# Fitting a nanobody to the helical face of a RelE/ParE toxin

A surface that mixes oily side chains with carboxylates poses a chemical problem: a binder has to cover the former without burying the latter unpartnered. The surface here was a largely helical face of a type II toxin-antitoxin RelE/ParE family toxin from Oscillospiraceae. All structures and outcomes below were computed, and none was measured.

Target sequence: MVYSVVVTDAAACDLDSILNYLVEQLHTPKAAVDLMTEYNEILDNLERYPYMFEESRISVRRKATYHKFLLGKYVGLYQVDETEKCVTIARIFHGSQNYQKYL

Starting nanobody: QWQLVESGGGLVQAGGSLRLSCTASGFDFDQYDYAWYRQTAGNEREWVAFIFPFDNTAYAKSVKGRFTISRDNAKNTVYLQMNSLKPEDTAVYYCATFDRKKKRGGKSLYWGQGTPVTVSS

Here is the predicted structure of the unmutated complex.
Amino acid sequence: MVYSVVVTDAAACDLDSILNYLVEQLHTPKAAVDLMTEYNEILDNLERYPYMFEESRISVRRKATYHKFLLGKYVGLYQVDETEKCVTIARIFHGSQNYQKYL
Amino acid sequence: QWQLVESGGGLVQAGGSLRLSCTASGFDFDQYDYAWYRQTAGNEREWVAFIFPFDNTAYAKSVKGRFTISRDNAKNTVYLQMNSLKPEDTAVYYCATFDRKKKRGGKSLYWGQGTPVTVSS
């Protein structure tokens, strides 16, 4: 079974900000390219294996199921809609952020 | 159908210049990031240059200052201007796309077939 994978505007903006930070502030363009490559591979895997990544602790607090994947030092959060067979990438944060306040 | 076609490779003497082109079709060209990679025999593909939306660019250390990535949205084309070429730049050069949003379930990364570049000493 193949799921559709959709990226919210918020998650797309999160990724843009991270890439710009890596390139413009940290001057680490190879890191930005590697992160983009890994991100695309994760999204491709989620089409076939939507549950391959662990459930996030945020699920308990939000009374909603979120899964998380690691992307270097960043964390991506997503939900799975089994009825529509759709994975939705919700947000991408630095691993040290309190990302609950942004959901 | 999505397609990337590279052109402009060839044989050039060290110190010379080449301009590679990559024409994209079947995409909304403005909505993607583009990159150049290169590959020598027996090795994995090596990243060379990246162009983000709004024409922000990034380069591998080995080519910074010598190579320039750019794009022409009207022609759906990405360029790699390669100046001050060295024998170690000899490789097959590949154009690639990156899809940040994956809104339509398409592939998140798509490759061209490559264009060979040989730099003689």

Numbering is sequential along each chain rather than by an antibody scheme. All edits were in the nanobody, and each design was compared with its parent, the best design so far.

## 1. Ala58 and Arg100

Alanine 58 to isoleucine in CDR2 accompanied arginine 100 to isoleucine in CDR3. Ala58 had touched target Pro29, while Arg100 lay against target Leu15, Leu19 and Met36 and formed a salt bridge with Asp16. The design ranked lower. No reliable pose emerged, though removing an acid's charged partner was a plausible cost.

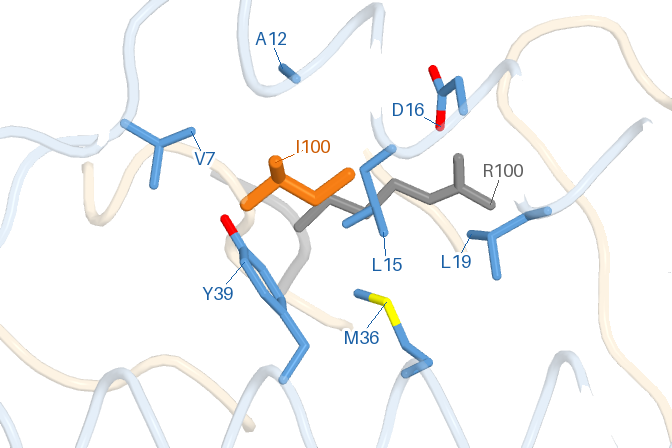
Arginine 100 to isoleucine near target Leu15, Asp16 and Met36, with the old side chain gray, the new orange and target residues blue. Dashes in these pictures mark polar contacts in a single prediction; a bond that most other predictions lack is treated as absent in the text.

## 2. Phe98 and Gly105

Two CDR3 edits came together: phenylalanine 98 to aspartate and glycine 105 to asparagine. The ring had covered target Met36 and Asn40, and the glycine grazed target Glu47. Predicted binding was weaker. The pose was uncertain, but a carboxylate probably suited the nonpolar methionine poorly.

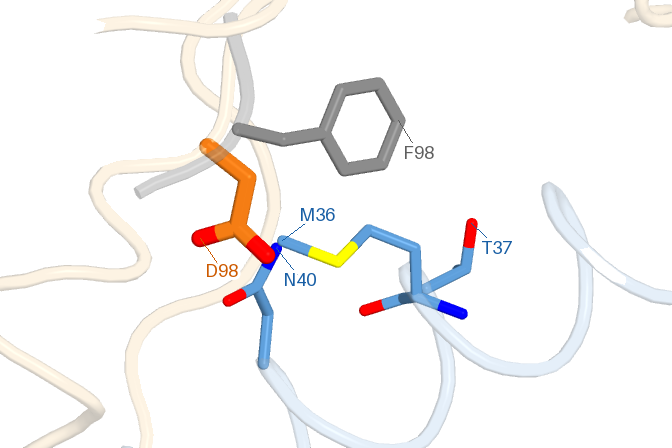
Phenylalanine 98 to aspartate, overlaid on the parent's pose, with target Met36, Thr37 and Asn40.

## 3. Asp33 and Lys103

Aspartate 33 to tyrosine in CDR1 was paired with lysine 103 to methionine in CDR3. Asp33 had only brushed target Met36, and Lys103 had no lasting contact. The result was a large predicted gain, and both edits were kept.

Tyr33 hydrogen-bonded to target Asp16 and packed against Asp16, Leu19 and Met36, while Met103 stayed unengaged. Binder Asn56 gained a hydrogen bond to target Asn20, and binder Ala58 moved from target Pro29 to Val23. Tyrosine, offering a ring for nonpolar neighbors and a hydroxyl for the acid, was the likelier contributor, although it was not tested alone.

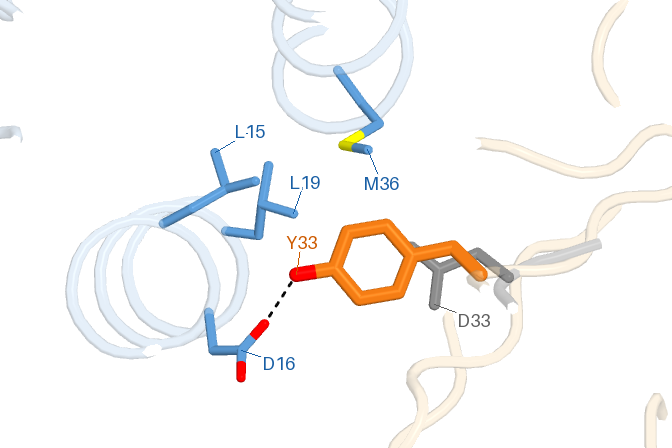
Aspartate 33 to tyrosine with target Asp16, Leu19 and Met36.

## 4. Asp99 and Arg100

This design changed aspartate 99 to asparagine and arginine 100 to asparagine. These CDR3 neighbors had made backbone hydrogen bonds to target Asn40 and Tyr39, respectively, and the arginine paired with target Asp16. It ranked far lower and gave no dependable pose. Asparagine presumably lacked the reach and charge to replace arginine.

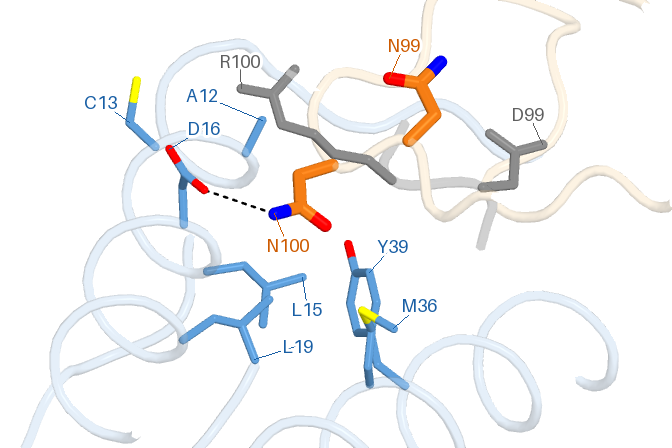
Aspartate 99 and arginine 100, each to asparagine, near target Asp16 and Tyr39.

## 5. Phe50 and Phe98

Phenylalanine 50 to tryptophan in CDR2 joined phenylalanine 98 to leucine. The old rings had rested on target Val33 and Met36, respectively. The pair was computed to be unfavorable. Both replacements kept those partners, so local contacts did not explain the result, although CDR3 lost backbone hydrogen bonds to target Tyr39, Asp44 and Glu47.

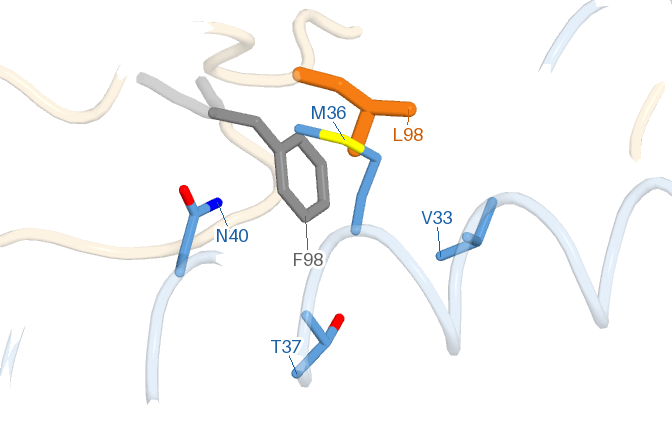
Phenylalanine 98 to leucine with target Val33, Met36 and Asn40.

## 6. Phe52 and Phe98

The edits were phenylalanine 52 to alanine in CDR2 and phenylalanine 98 to tyrosine. Phe52 had contacted target Leu19, Asn20 and Val23, and Phe98 target Met36. Predicted binding was stronger, making this the new parent.

Ala52 made no persistent contact, but binder Phe50 now reached target Val23. Tyr98 lay against target Met36, Thr37 and Asn40 and hydrogen-bonded to Thr37. Either the new hydroxyl or repacking around the vacated space could have helped.

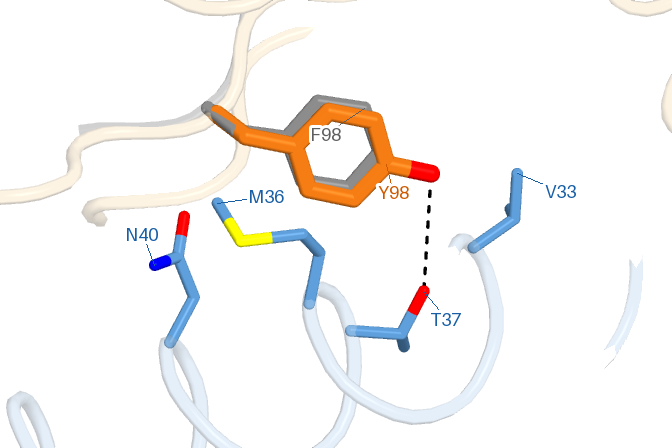
Phenylalanine 98 to tyrosine with target Met36, Thr37 and Asn40.

## 7. Arg100 and Gly105

Arginine 100 to tyrosine replaced the salt-bridge partner of target Asp16, and glycine 105 to alanine altered a residue skimming target Glu47. A large predicted loss followed.

Tyr100 hydrogen-bonded to target Asp16 and touched Ala12, Leu15, Met36 and Tyr39, while Ala105 remained peripheral. Binder Tyr98 lost target Thr37, and binder Lys101 lost its salt bridge to target Asp9. Broader packing apparently could not replace charge pairing.

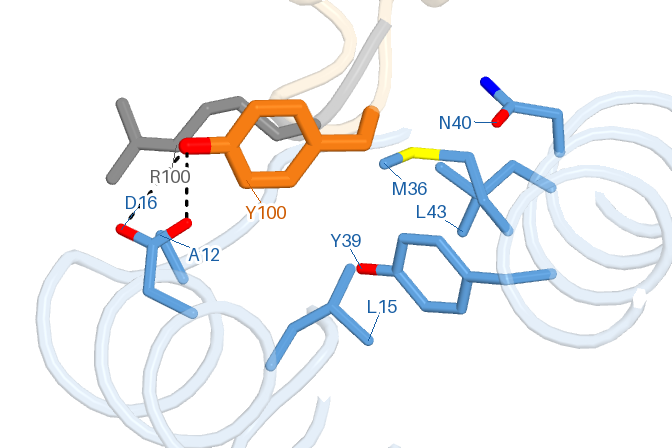
Arginine 100 to tyrosine with target Ala12, Leu15, Asp16 and Tyr39.

## 8. Arg100 and Ser108

Arginine 100 to valine came with serine 108 to asparagine, also in CDR3. Arg100 had paired with target Asp16, while Ser108 touched target Asn40 and held Asp44 through backbone and side-chain hydrogen bonds. The design ranked far below the parent. Its placement was unresolved, but valine could not have preserved the salt bridge.

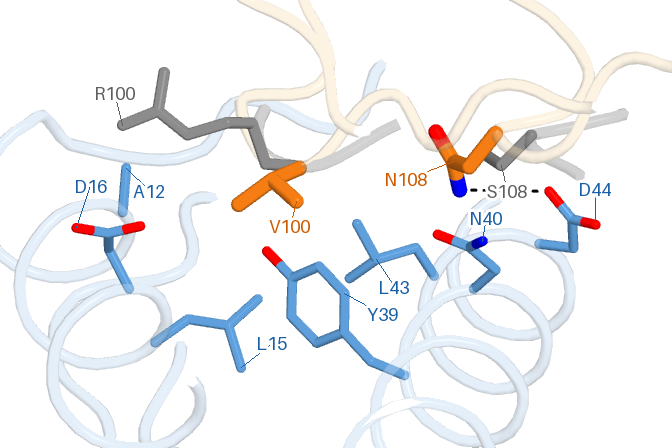
Arginine 100 to valine and serine 108 to asparagine near target Asp16, Asn40 and Asp44.

## 9. Tyr33 and Gly105

Tyrosine 33 to arginine was combined with glycine 105 to alanine. The tyrosine had engaged target Asp16, Leu19 and Met36, and the glycine hardly met target Glu47. This was predicted to be strongly deleterious, with no trustworthy pose. Arginine might have covered the nonpolar patch poorly or repelled binder Arg100.

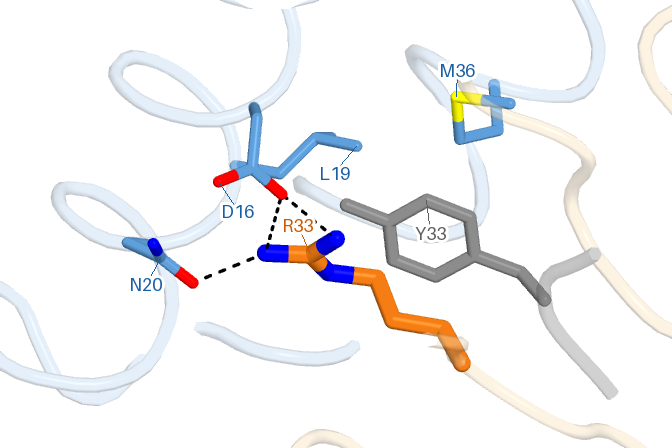
Tyrosine 33 to arginine with target Asp16, Leu19 and Met36.

## 10. Tyr98 and Gly105

Next came tyrosine 98 to leucine and glycine 105 to arginine. Tyr98 had spanned target Met36, Thr37 and Asn40, with Gly105 at the fringe near target Glu47. Predicted binding was much weaker, and the geometry was uncertain. Losing either the ring or glycine's backbone freedom could have been responsible.

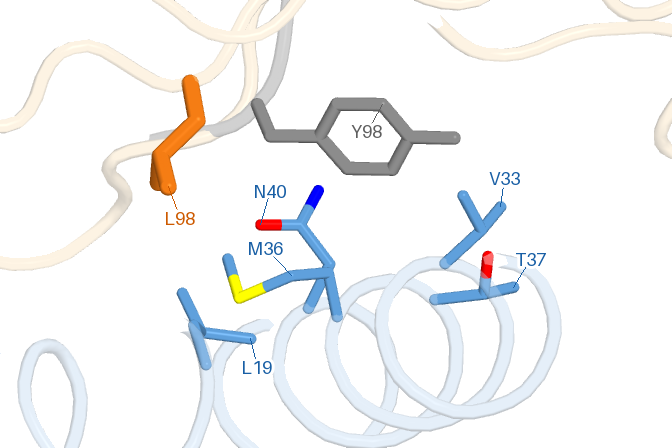
Tyrosine 98 to leucine with target Met36, Thr37 and Asn40.

## 11. Lys102 and Ser108

Lysine 102 to histidine and serine 108 to tyrosine both altered CDR3. Lys102 had lain along target Val5 and Leu43 and formed salt bridges with Asp44 and Glu47, while Ser108 hydrogen-bonded to target Asp44. The pair was computed to be highly unfavorable. Without a reliable pose, histidine's mostly neutral ring and tyrosine's bulk remained only suspects.

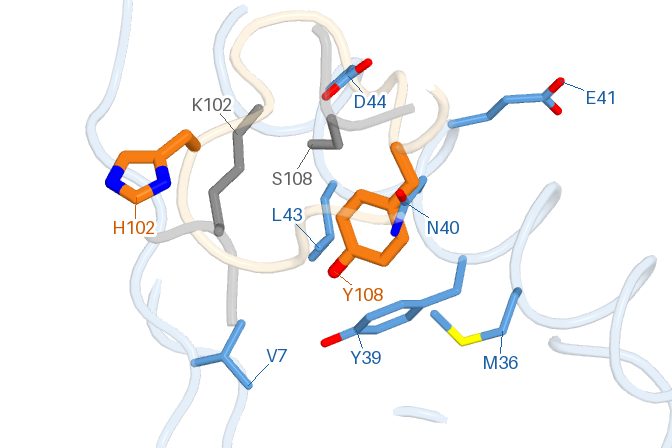
Lysine 102 to histidine and serine 108 to tyrosine, overlaid on the parent's pose, near target Asn40, Leu43 and Asp44.

## 12. Phe50 and Tyr98

Phenylalanine 50 to tryptophan accompanied tyrosine 98 to phenylalanine. Phe50 had touched target Val23, Ala32 and Val33, and Tyr98 had hydrogen-bonded to target Thr37. The design ranked higher and became the parent.

Trp50 covered target Leu19, Ala32, Val33 and Met36, Phe98 kept only Met36, and binder Arg100 regained target Leu15 and Met36. The Thr37 bond was evidently dispensable. Tryptophan had reached only target Val33 in design 5, so its value may have depended on room left by binder Ala52 or on a ring at position 98.

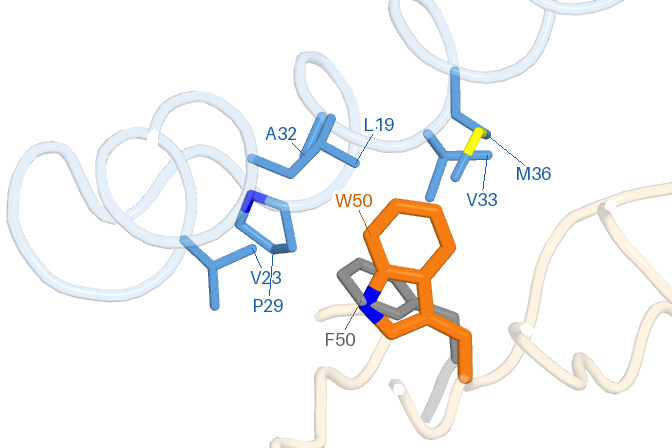
Phenylalanine 50 to tryptophan with target Leu19, Ala32, Val33 and Met36.

## 13. Lys102 and Ser108

Lysine 102 to tryptophan and serine 108 to arginine replaced two partners of target Asp44, the lysine also serving target Glu47. The predicted loss was large. No clear pose formed, but relocating the positive charge seemingly failed to compensate, suggesting that its placement mattered.

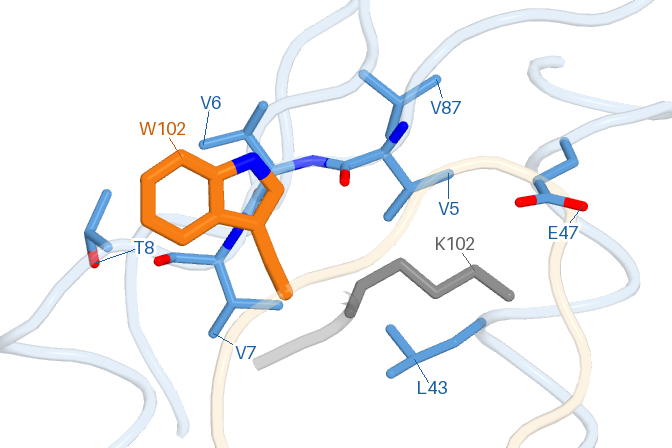
Lysine 102 to tryptophan, overlaid on the parent's pose, with target Val5, Leu43 and Glu47.

## 14. Tyr33 and Phe98

This design took tyrosine 33 to alanine and phenylalanine 98 to leucine. Both rings had touched target Met36, and Tyr33 also met target Asp16 and Leu19. It ranked far lower and could not be placed with confidence. The smaller side chains probably left the nonpolar patch underfilled.

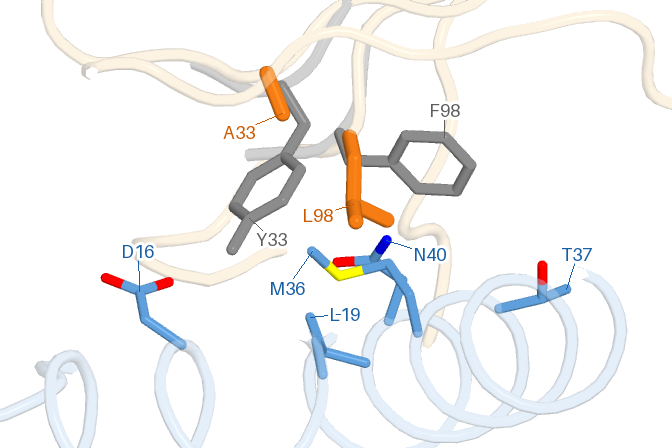
Tyrosine 33 to alanine and phenylalanine 98 to leucine, overlaid on the parent's pose, near target Asp16, Leu19 and Met36.

## 15. Tyr33 and Ala58

Tyrosine 33 to glutamate was paired with alanine 58 to phenylalanine. Tyr33 had hydrogen-bonded to target Asp16, and Ala58 sat against target Val23. The combination was predicted to be severely deleterious. The pose was unreliable, so repulsion between the acids and crowding by the new ring were only possibilities.

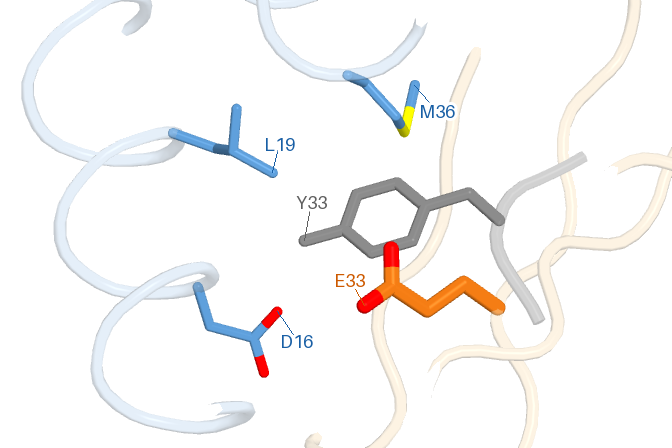
Tyrosine 33 to glutamate with target Asp16, Leu19 and Met36.

## 16. Asn56 and Ser108

Asparagine 56 to aspartate in CDR2 came with serine 108 to alanine. The old residues had hydrogen-bonded to target Asn20 and Asp44, respectively. Predicted binding was far weaker.

Asp56 scarcely reached target Asn20, Ala108 kept only target Asn40, and binder Lys102 lost its bridge to target Asp44. The serine hydroxyl may have organized that polar cluster, though either edit could have contributed.

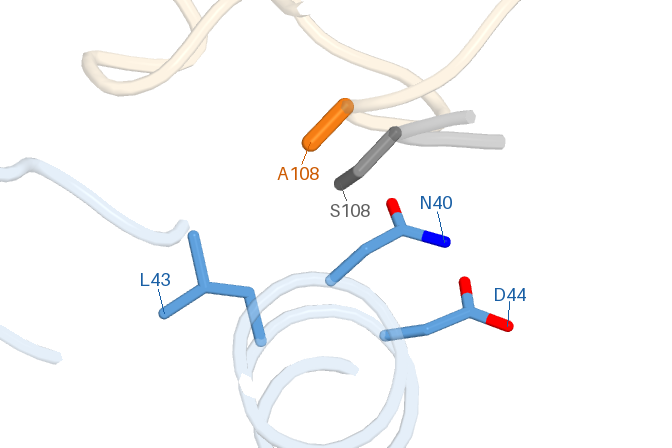
Serine 108 to alanine with target Asn40, Leu43 and Asp44.

## 17. Phe98 and Ser108

Phenylalanine 98 to valine changed a contact with target Met36, and serine 108 to threonine changed those with target Asn40 and Asp44. This was computed to be very unfavorable, without a settled pose. Threonine retained a hydroxyl, so its extra methyl or the missing ring was the likelier problem.

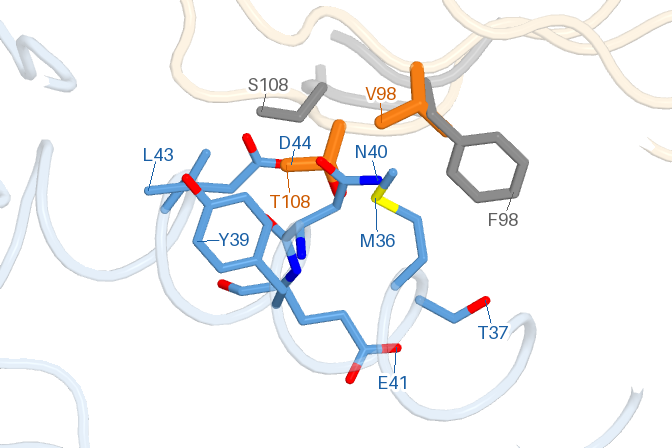
Phenylalanine 98 to valine and serine 108 to threonine, overlaid on the parent's pose, near target Met36, Asn40 and Asp44.

## 18. Asp99 and Ser108

Aspartate 99 to serine joined serine 108 to leucine. Asp99 had lightly touched target Asn40 and Leu43, while Ser108 bonded to target Asp44. The design ranked much lower.

The nanobody shifted: Ser99 grazed target Met36, Leu108 kept only target Asn40, and hydrogen bonds to target Asn20 and Tyr39 disappeared. Losing the Asp44 anchor or reshaping the loop may have disturbed the wider interface.

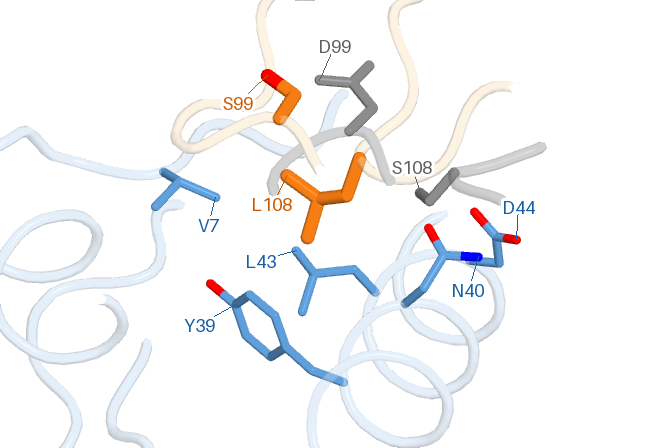
Aspartate 99 to serine and serine 108 to leucine near target Asn40, Leu43 and Asp44.

## What this target wants from a binder

Design 12 was the overall best and ranked far higher than the start. It carried aspartate 33 to tyrosine, phenylalanine 50 to tryptophan, phenylalanine 52 to alanine and lysine 103 to methionine.

Final sequence: QWQLVESGGGLVQAGGSLRLSCTASGFDFDQYYYAWYRQTAGNEREWVAWIAPFDNTAYAKSVKGRFTISRDNAKNTVYLQMNSLKPEDTAVYYCATFDRKKMRGGKSLYWGQGTPVTVSS

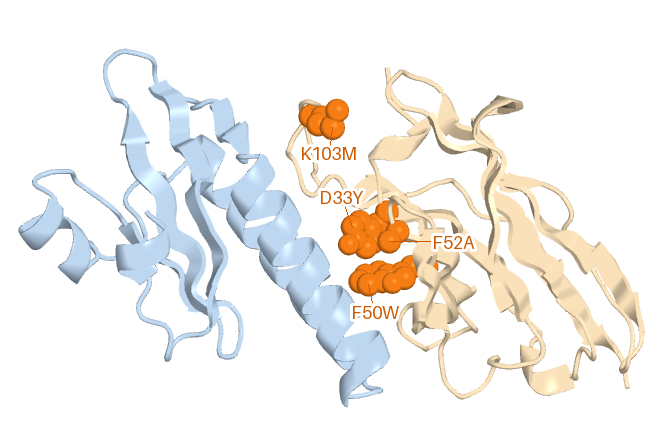
The final complex, with the target pale blue, the binder pale orange and side chains that differ from the start as orange spheres.

The predictions favored aromatic cover around target Met36 from binder Tyr33, Trp50 and Phe98, with the tyrosine also bonding to target Asp16. Tryptophan 50 was favored alongside a small residue at 52. Nearby, binder Trp47 covered target Pro29 and Val33, binder Ala58 met target Val23, and binder Asn56 bonded to target Asn20.

Around that core, they favored well-placed partners for the target's acids: binder Arg100 for Asp16, Lys101 for Asp9, Lys102 for Asp44 and Glu47, and the small hydroxyl-bearing Ser108 for Asp44. Binder Trp47 and Lys101 were never edited, so their roles rested on modelled contacts alone.

The predictions disfavored designs that replaced binder Tyr33, Arg100, Lys102 or Ser108, removed the ring at 98, or enlarged Ala58 or Gly105. Because edits came in pairs, these warnings are firmest where different combinations agreed, as at positions 33, 98, 100 and 108.